The target was an ArnR1-like winged helix-turn-helix domain-containing protein from Candidatus Methanomassiliicoccus intestinalis: MTETYFDRLVKDVLLVINNHPGCCSYTDLLDYAGSKNISEGGLGSVLSHLSLMEFVTVSEKTVYKITAKGTMHLRKCRALPDNQTKLDFLEGL

The starting binder was a 122-residue nanobody: EVQLQASGGGFVQPGGSLRLSCAASGSIPLPNVVGWFRQAPGKEREFVSAIIEFGGVYSYYADSVKGRFTISRDNSKNTVYLQMNSLRAEDTATYYCAPLSPFLPGLKYDYWGQGTQVTVSS

The site centered on the target's helical stretch from G41 to M53, flanked by Y5, F6 and L9 and by Y26 and the strands and loop spanning V58 to Y64. The binder's CDR2 faced the F6 side and CDR3 the Y26 side, while framework residues F47 and Y60 covered target L52. Numbering is sequential along each chain and follows no antibody scheme. All structures and binding effects described here were computed, not measured.

Each mutant was compared with the template, the best design up to that point. The first combined N32Q, V33Y, F54L and P102F. Binder N32 had grazed target G41 and S45, V33 had met target S45 and S48, and F54 had nestled among target Y5, F6, L9, G42 and S45. Binder P102 had rested on target Y26, G44 and L47, with a backbone hydrogen bond to Y64. The mutant was predicted to impair binding severely. It could not be placed reliably, perhaps because larger side chains at 33 and 102 crowded the helix.

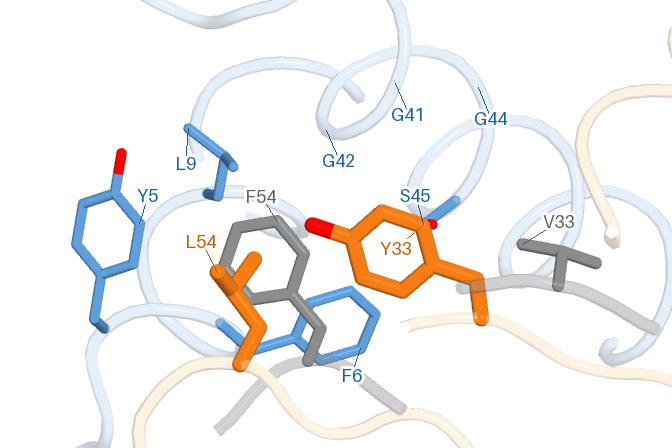
Binder F54L and V33Y near target Y5, F6, L9 and S45, with old side chains gray, new ones orange and target residues blue. Each close-up shows one of several predicted models, with close polar atoms joined by dashes; only those that persist from model to model count as bonds in the text.

V33L, S101H and F103L changed the valine on target S45 and S48, a serine skimming target S48, and a ring against target Y26 and T62. The calculation disfavored this mutant. Binder L33 retained only target S45, while the other positions kept their partners, so a poorer fit at 33 may have contributed.

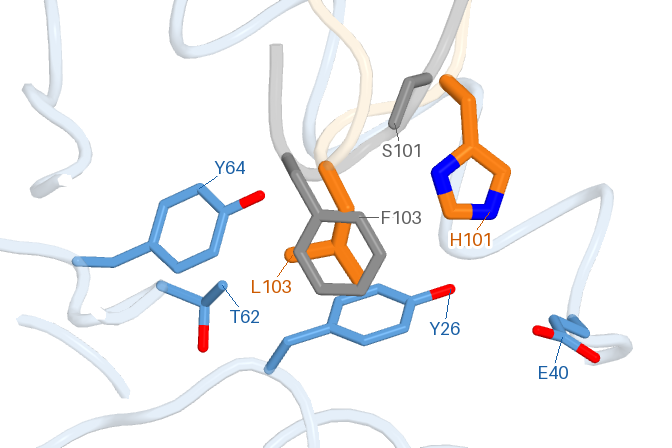
Binder F103L and S101H with target Y26, T62 and Y64.

V33P, Y58K, P102L and F103Y revisited those contacts at 33, 102 and 103 and replaced a tyrosine lying on target F6. Together they were predicted to destabilize the complex. Binder P33 only brushed the helix, Y103 lost target T62, and L102 shifted to target S48 without the bond to Y64. Proline's rigid backbone may have helped position that bond.

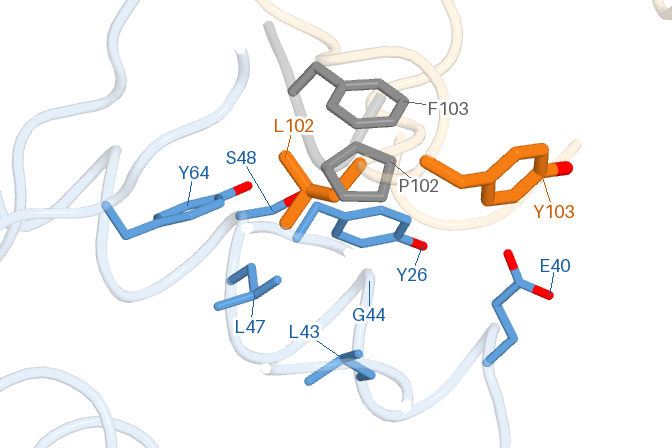
Binder P102L and F103Y with target Y26, G44, L47 and Y64.

F103A alone removed the ring that lay against target Y26 and T62. It was predicted to be harmless. Alanine still reached target Y26, suggesting that the ring added little, and the template stayed unchanged.

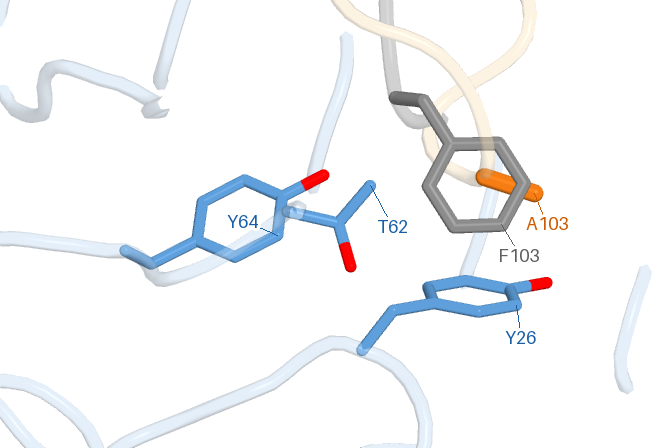
Binder F103A with target Y26, T62 and Y64.

N32T, Y58I, S101T and F103T altered light contacts with the central helix and closer ones with target F6, Y26 and T62. This mutant was expected to be a much weaker binder. Binder T101 had no stable partner and V33 lost target S45, but these small changes did not explain so large an effect.

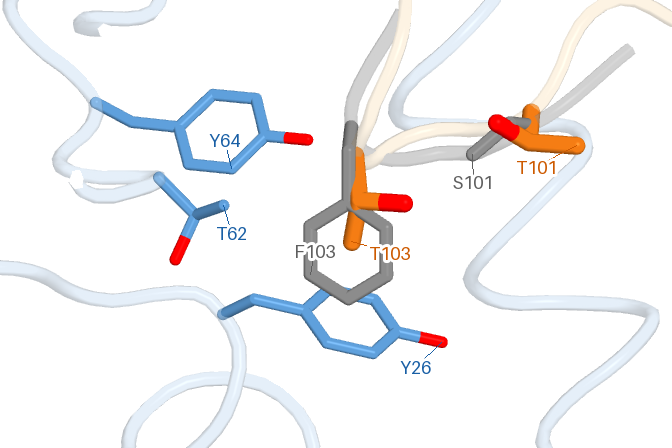
Binder F103T and S101T with target Y26, T62 and Y64.

F103R put a long, charged side chain in place of the ring on target Y26 and T62. Predicted binding was essentially unchanged, and the mutant was not adopted. Arginine kept both partners and added a backbone hydrogen bond to target T62. Binder P105 reached target S59 and E60, while P102 lost target Y26, so gains and losses may have balanced.

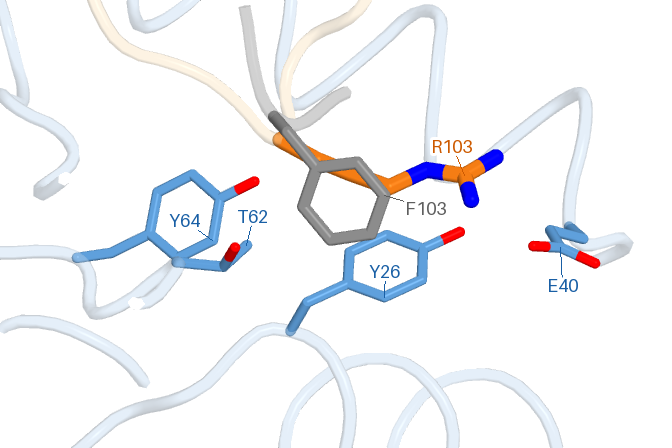
Binder F103R with target Y26, E40 and T62.

A50G, L100F and F103Y replaced an alanine on target L52, a leucine grazing target S48 and L52, and the ring on target Y26 and T62. The set was predicted to be harmful. Binder F100 settled against target S48, S51 and L52, but G50 lost its contact and Y103 lost target T62. Removing alanine's methyl group may have cost more than the new ring supplied.

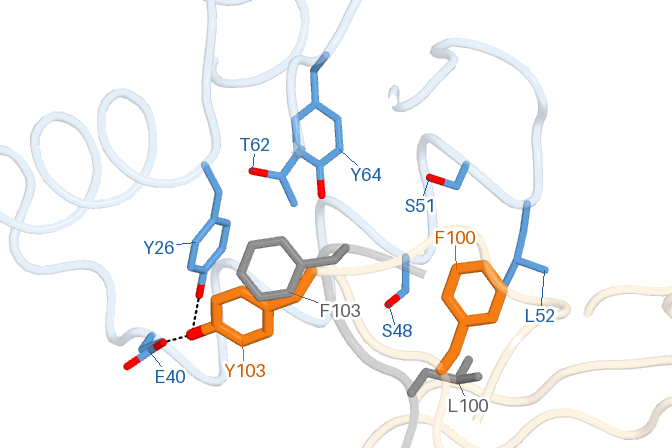
Binder F103Y and L100F with target Y26, S48, L52 and T62.

Y58H exchanged the CDR2 tyrosine on target F6 for a smaller ring. It was predicted to improve binding, and this mutant became the template. Histidine kept the contact, and binder N32 gained a hydrogen bond to target S45, possibly because the smaller ring let the loops settle differently.

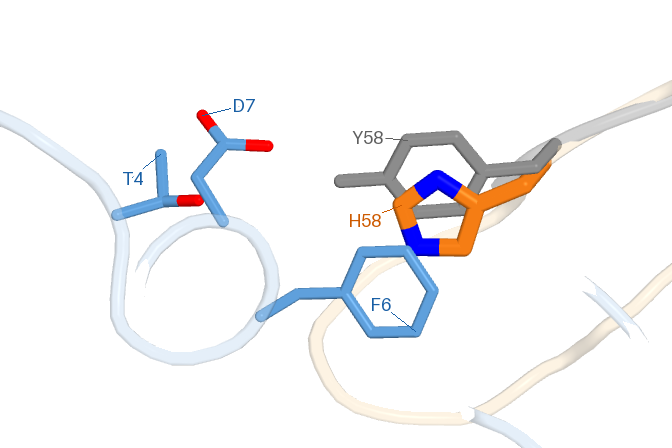
Binder Y58H with target T4, F6 and D7.

I52Q, S101L, P102T and F103S came next. Binder I52 had lain across target S45, S48 and H49, and S101 had no stable partner. Binder P102 and F103 had engaged target G44, L47, Y64, Y26 and T62. The calculation strongly disfavored the mutant. Binder Q52 touched target F6 and S45 instead, positions 102 and 103 disengaged, and the N32 bond disappeared. Polar replacements probably loosened both loops.

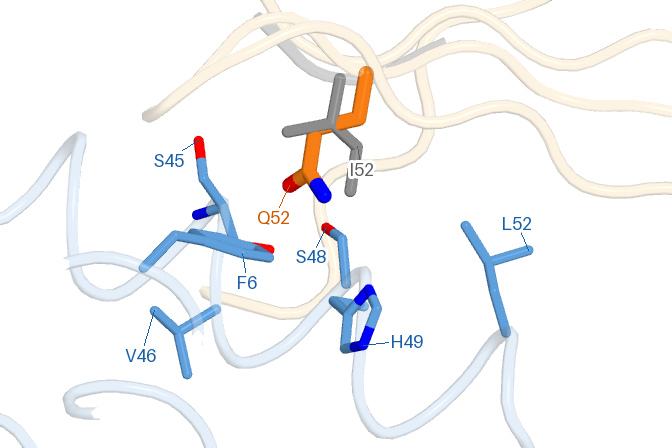
Binder I52Q with target F6, S45, S48 and H49.

F54H changed only the ring seated among target Y5, F6, L9, G42 and S45. It was predicted to destabilize the complex greatly. Histidine retained just target F6 and S45, and binder N32 lost its hydrogen bond. This largely nonpolar pocket appeared to need a bigger, more hydrophobic ring.

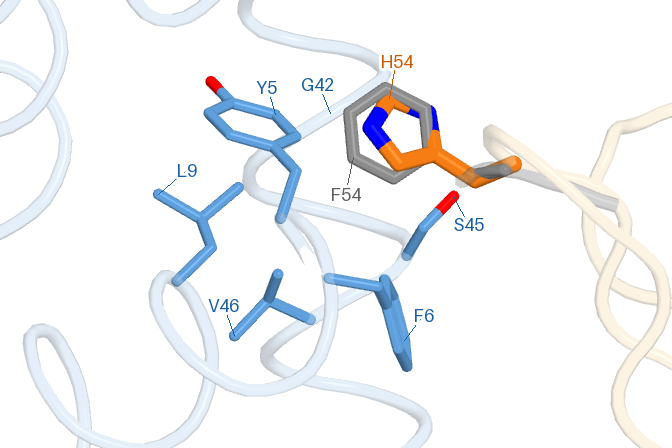
Binder F54H with target Y5, F6, L9 and S45.

F54Y, S101N, F103R and G106I changed that pocket ring, the ring on target Y26 and T62, and two residues without lasting contacts. The combination was predicted to be helpful and became the template. Binder Y54 preserved the pocket contacts, R103 made a backbone hydrogen bond to target T62, and I106 covered target S51 and L52. Binder P105 also reached target S59, and K108 formed a salt bridge with target E60. The added hydrophobic contact at 106 was a plausible contributor, though no mutant isolated it.

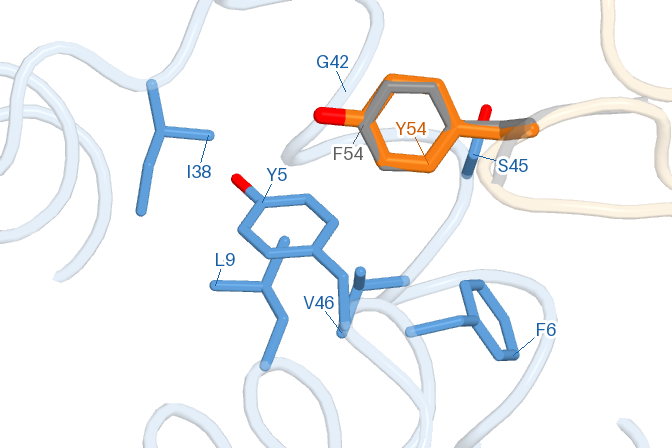
Binder F54Y with target Y5, F6, L9 and G42.

Y54I, P102A and R103H replaced the pocket tyrosine and the residues bonded to target Y64 and T62. A far weaker binder was expected. Binder I54 lost target Y5 and L9, and the hydrogen bonds from 32 and 103 vanished, although A102 kept its own. Isoleucine probably lacked the reach to fill the pocket.

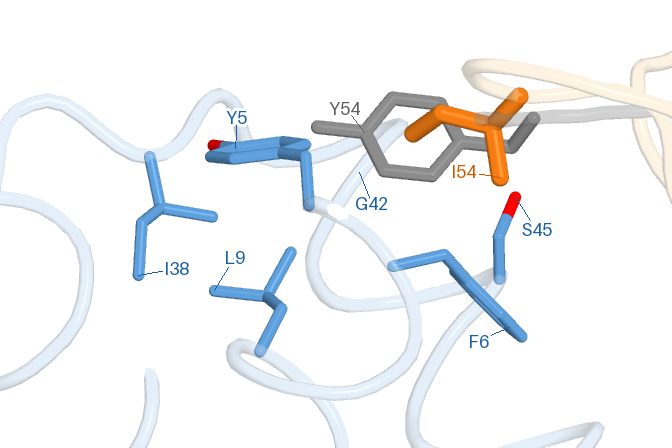
Binder Y54I with target Y5, F6, L9 and G42.

Y54L, L100K, R103K and L104R altered the pocket residue and CDR3 contacts with target L52, Y26, T62 and E60. They were predicted to be very harmful. Binder L54 kept only target F6 and S45, K100 left target L52, K103 lost target T62, and R104 lost target E60 despite their opposite charges. An underfilled pocket and lost hydrophobic contact were likely causes.

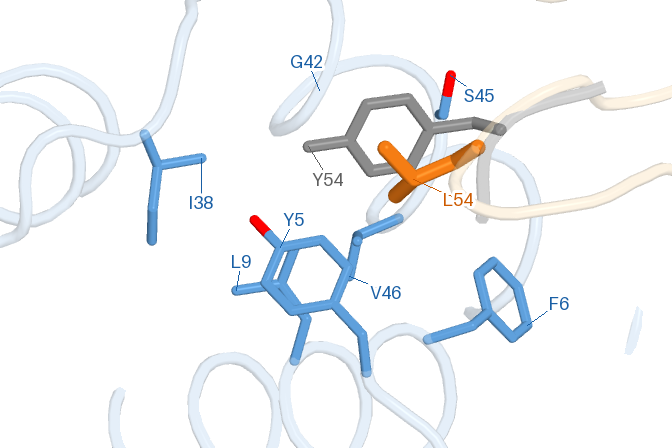
Binder Y54L with target Y5, F6, L9 and S45.

N32Q, Y54E, H58Y and K108M changed the residues serving target S45, the pocket, F6 and E60, respectively. The mutant was heavily disfavored by the calculation. Binder E54 hydrogen-bonded to target S45 but lost Y5, L9 and G42, and the polar bonds from binder 32, 103 and 108 disappeared. A carboxylate was probably costly in such nonpolar surroundings.

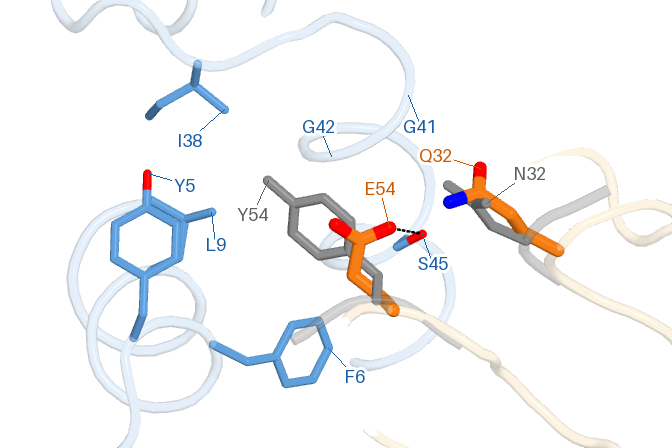
Binder Y54E and N32Q with target F6, L9, G41 and S45.

L100Y, R103K and P105K replaced residues resting on target L52, on Y26 and T62, and on V58 through E60. They were predicted to impair binding. Binder Y100 added target S48, but K103 lost target T62, K105 and I106 lost their contacts, and the salt bridge broke. The proline may have held this part of CDR3 against the strands.

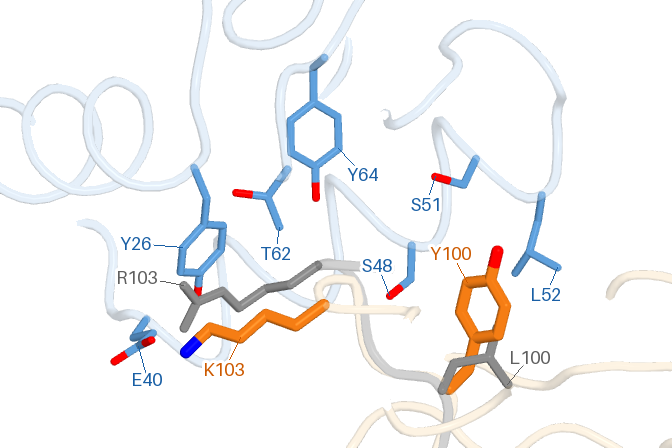
Binder R103K and L100Y with target Y26, S48, L52 and T62.

V33A, G55S and L107G changed the valine on target S45 and S48, a glycine just reaching target F6, and a leucine with no regular partner. This mutant was predicted to stabilize the complex and became the template. Binder S55 lay against target F6 and L100 gained target S48, while A33 lost contact and the K108 salt bridge disappeared. Closer fitting at 55 and 100 may have outweighed those losses, but the individual effects were unresolved.

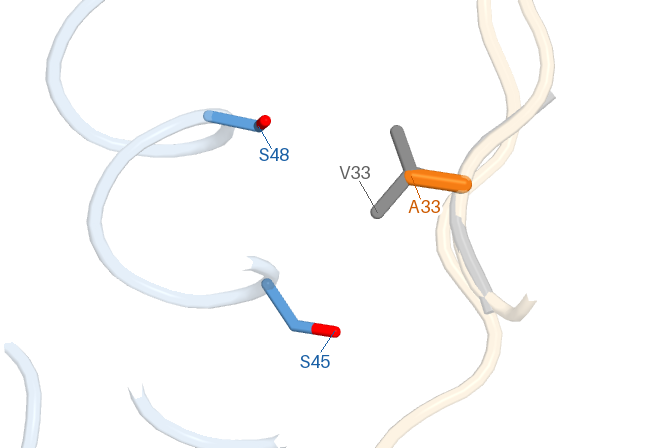
Binder V33A with target S45 and S48.

I52H, L104V and P105H replaced the isoleucine across target S45, S48 and H49 and the pair covering target V58 through E60. The predicted harm was large. Binder H52 shifted toward target F6, V104 and H105 merely skimmed target V58, and S55 and L100 lost their contacts. Both loops seemed to fit less closely.

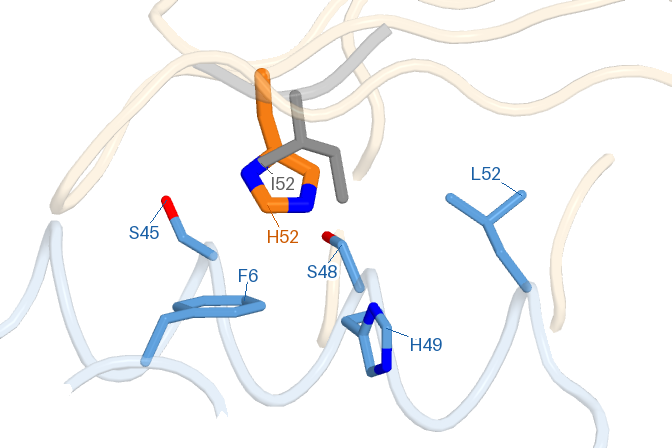
Binder I52H with target F6, S45, S48 and H49.

I52E, Y54K and H58F changed the CDR2 residues on the central helix, in the pocket and against target F6. They were predicted to destabilize the complex severely. No dependable arrangement emerged, so contacts could not be assigned, but burying charges at 52 and 54 was a likely burden.

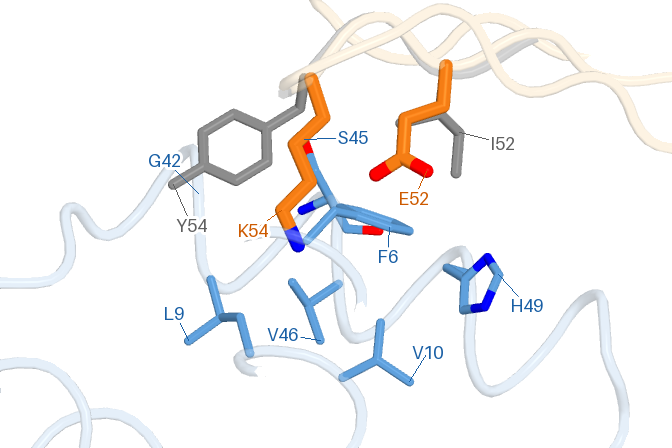
Binder I52E and Y54K, overlaid on the template's pose, with target F6, L9, S45 and H49.

Y54Q, S55Y, L100N and P102G replaced the pocket ring, its neighbor on target F6, the leucine on target S48 and L52, and the proline on target G44 and L47. The mutant was expected to be a weaker binder. Binder Q54 lost target F6 and L9, but Y55 took up the pocket contacts, perhaps compensating in part. Binder N100 and G102 hydrogen-bonded to target S48, which apparently did not make up for their lost nonpolar contacts.

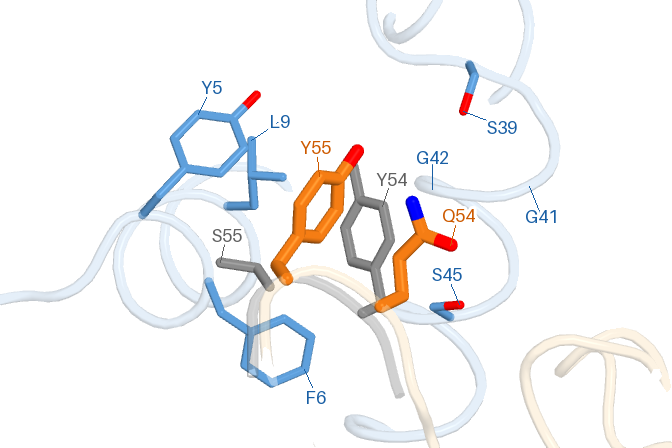
Binder Y54Q and S55Y with target Y5, F6, L9 and G42.

The best design carried V33A, F54Y, G55S, Y58H, S101N, F103R, G106I and L107G. Its interface was modelled with confidence, and it was expected to be a much stronger binder than the starting nanobody: EVQLQASGGGFVQPGGSLRLSCAASGSIPLPNAVGWFRQAPGKEREFVSAIIEYSGVHSYYADSVKGRFTISRDNSKNTVYLQMNSLRAEDTATYYCAPLNPRLPIGKYDYWGQGTQVTVSS

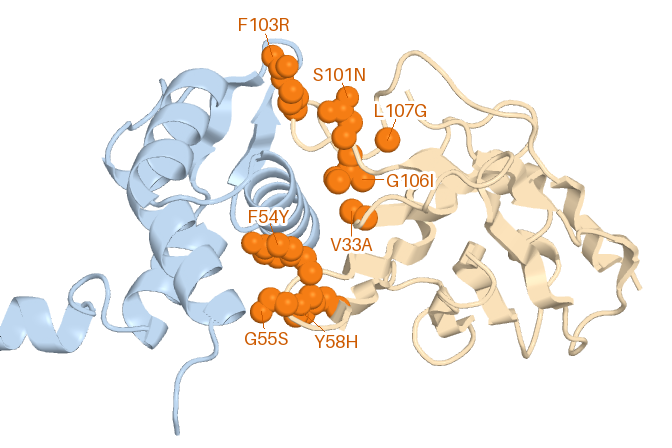
The final complex, with the target pale blue, the binder pale orange and side chains that differ from the start as orange spheres.

The predictions favored phenylalanine or tyrosine at binder 54, in the pocket by target F6 and L9, and histidine over tyrosine at 58. Along the central helix they favored hydrophobic cover from binder F47, A50, I52, L100 and I106, with hydrogen bonds from N32 to target S45 and from Y60 to target H49. Small residues at 33, 55 and 107 were favored as a group. In CDR3, the preferred designs kept P102 bonded to target Y64 and L104 and P105 beside target E60, whereas 103 tolerated alanine or arginine. The clearest substitution to avoid was histidine at 54. Aliphatic or charged residues there, polar residues at 52, and replacement of P102 or P105 were also disfavored, though they were only tested alongside other substitutions.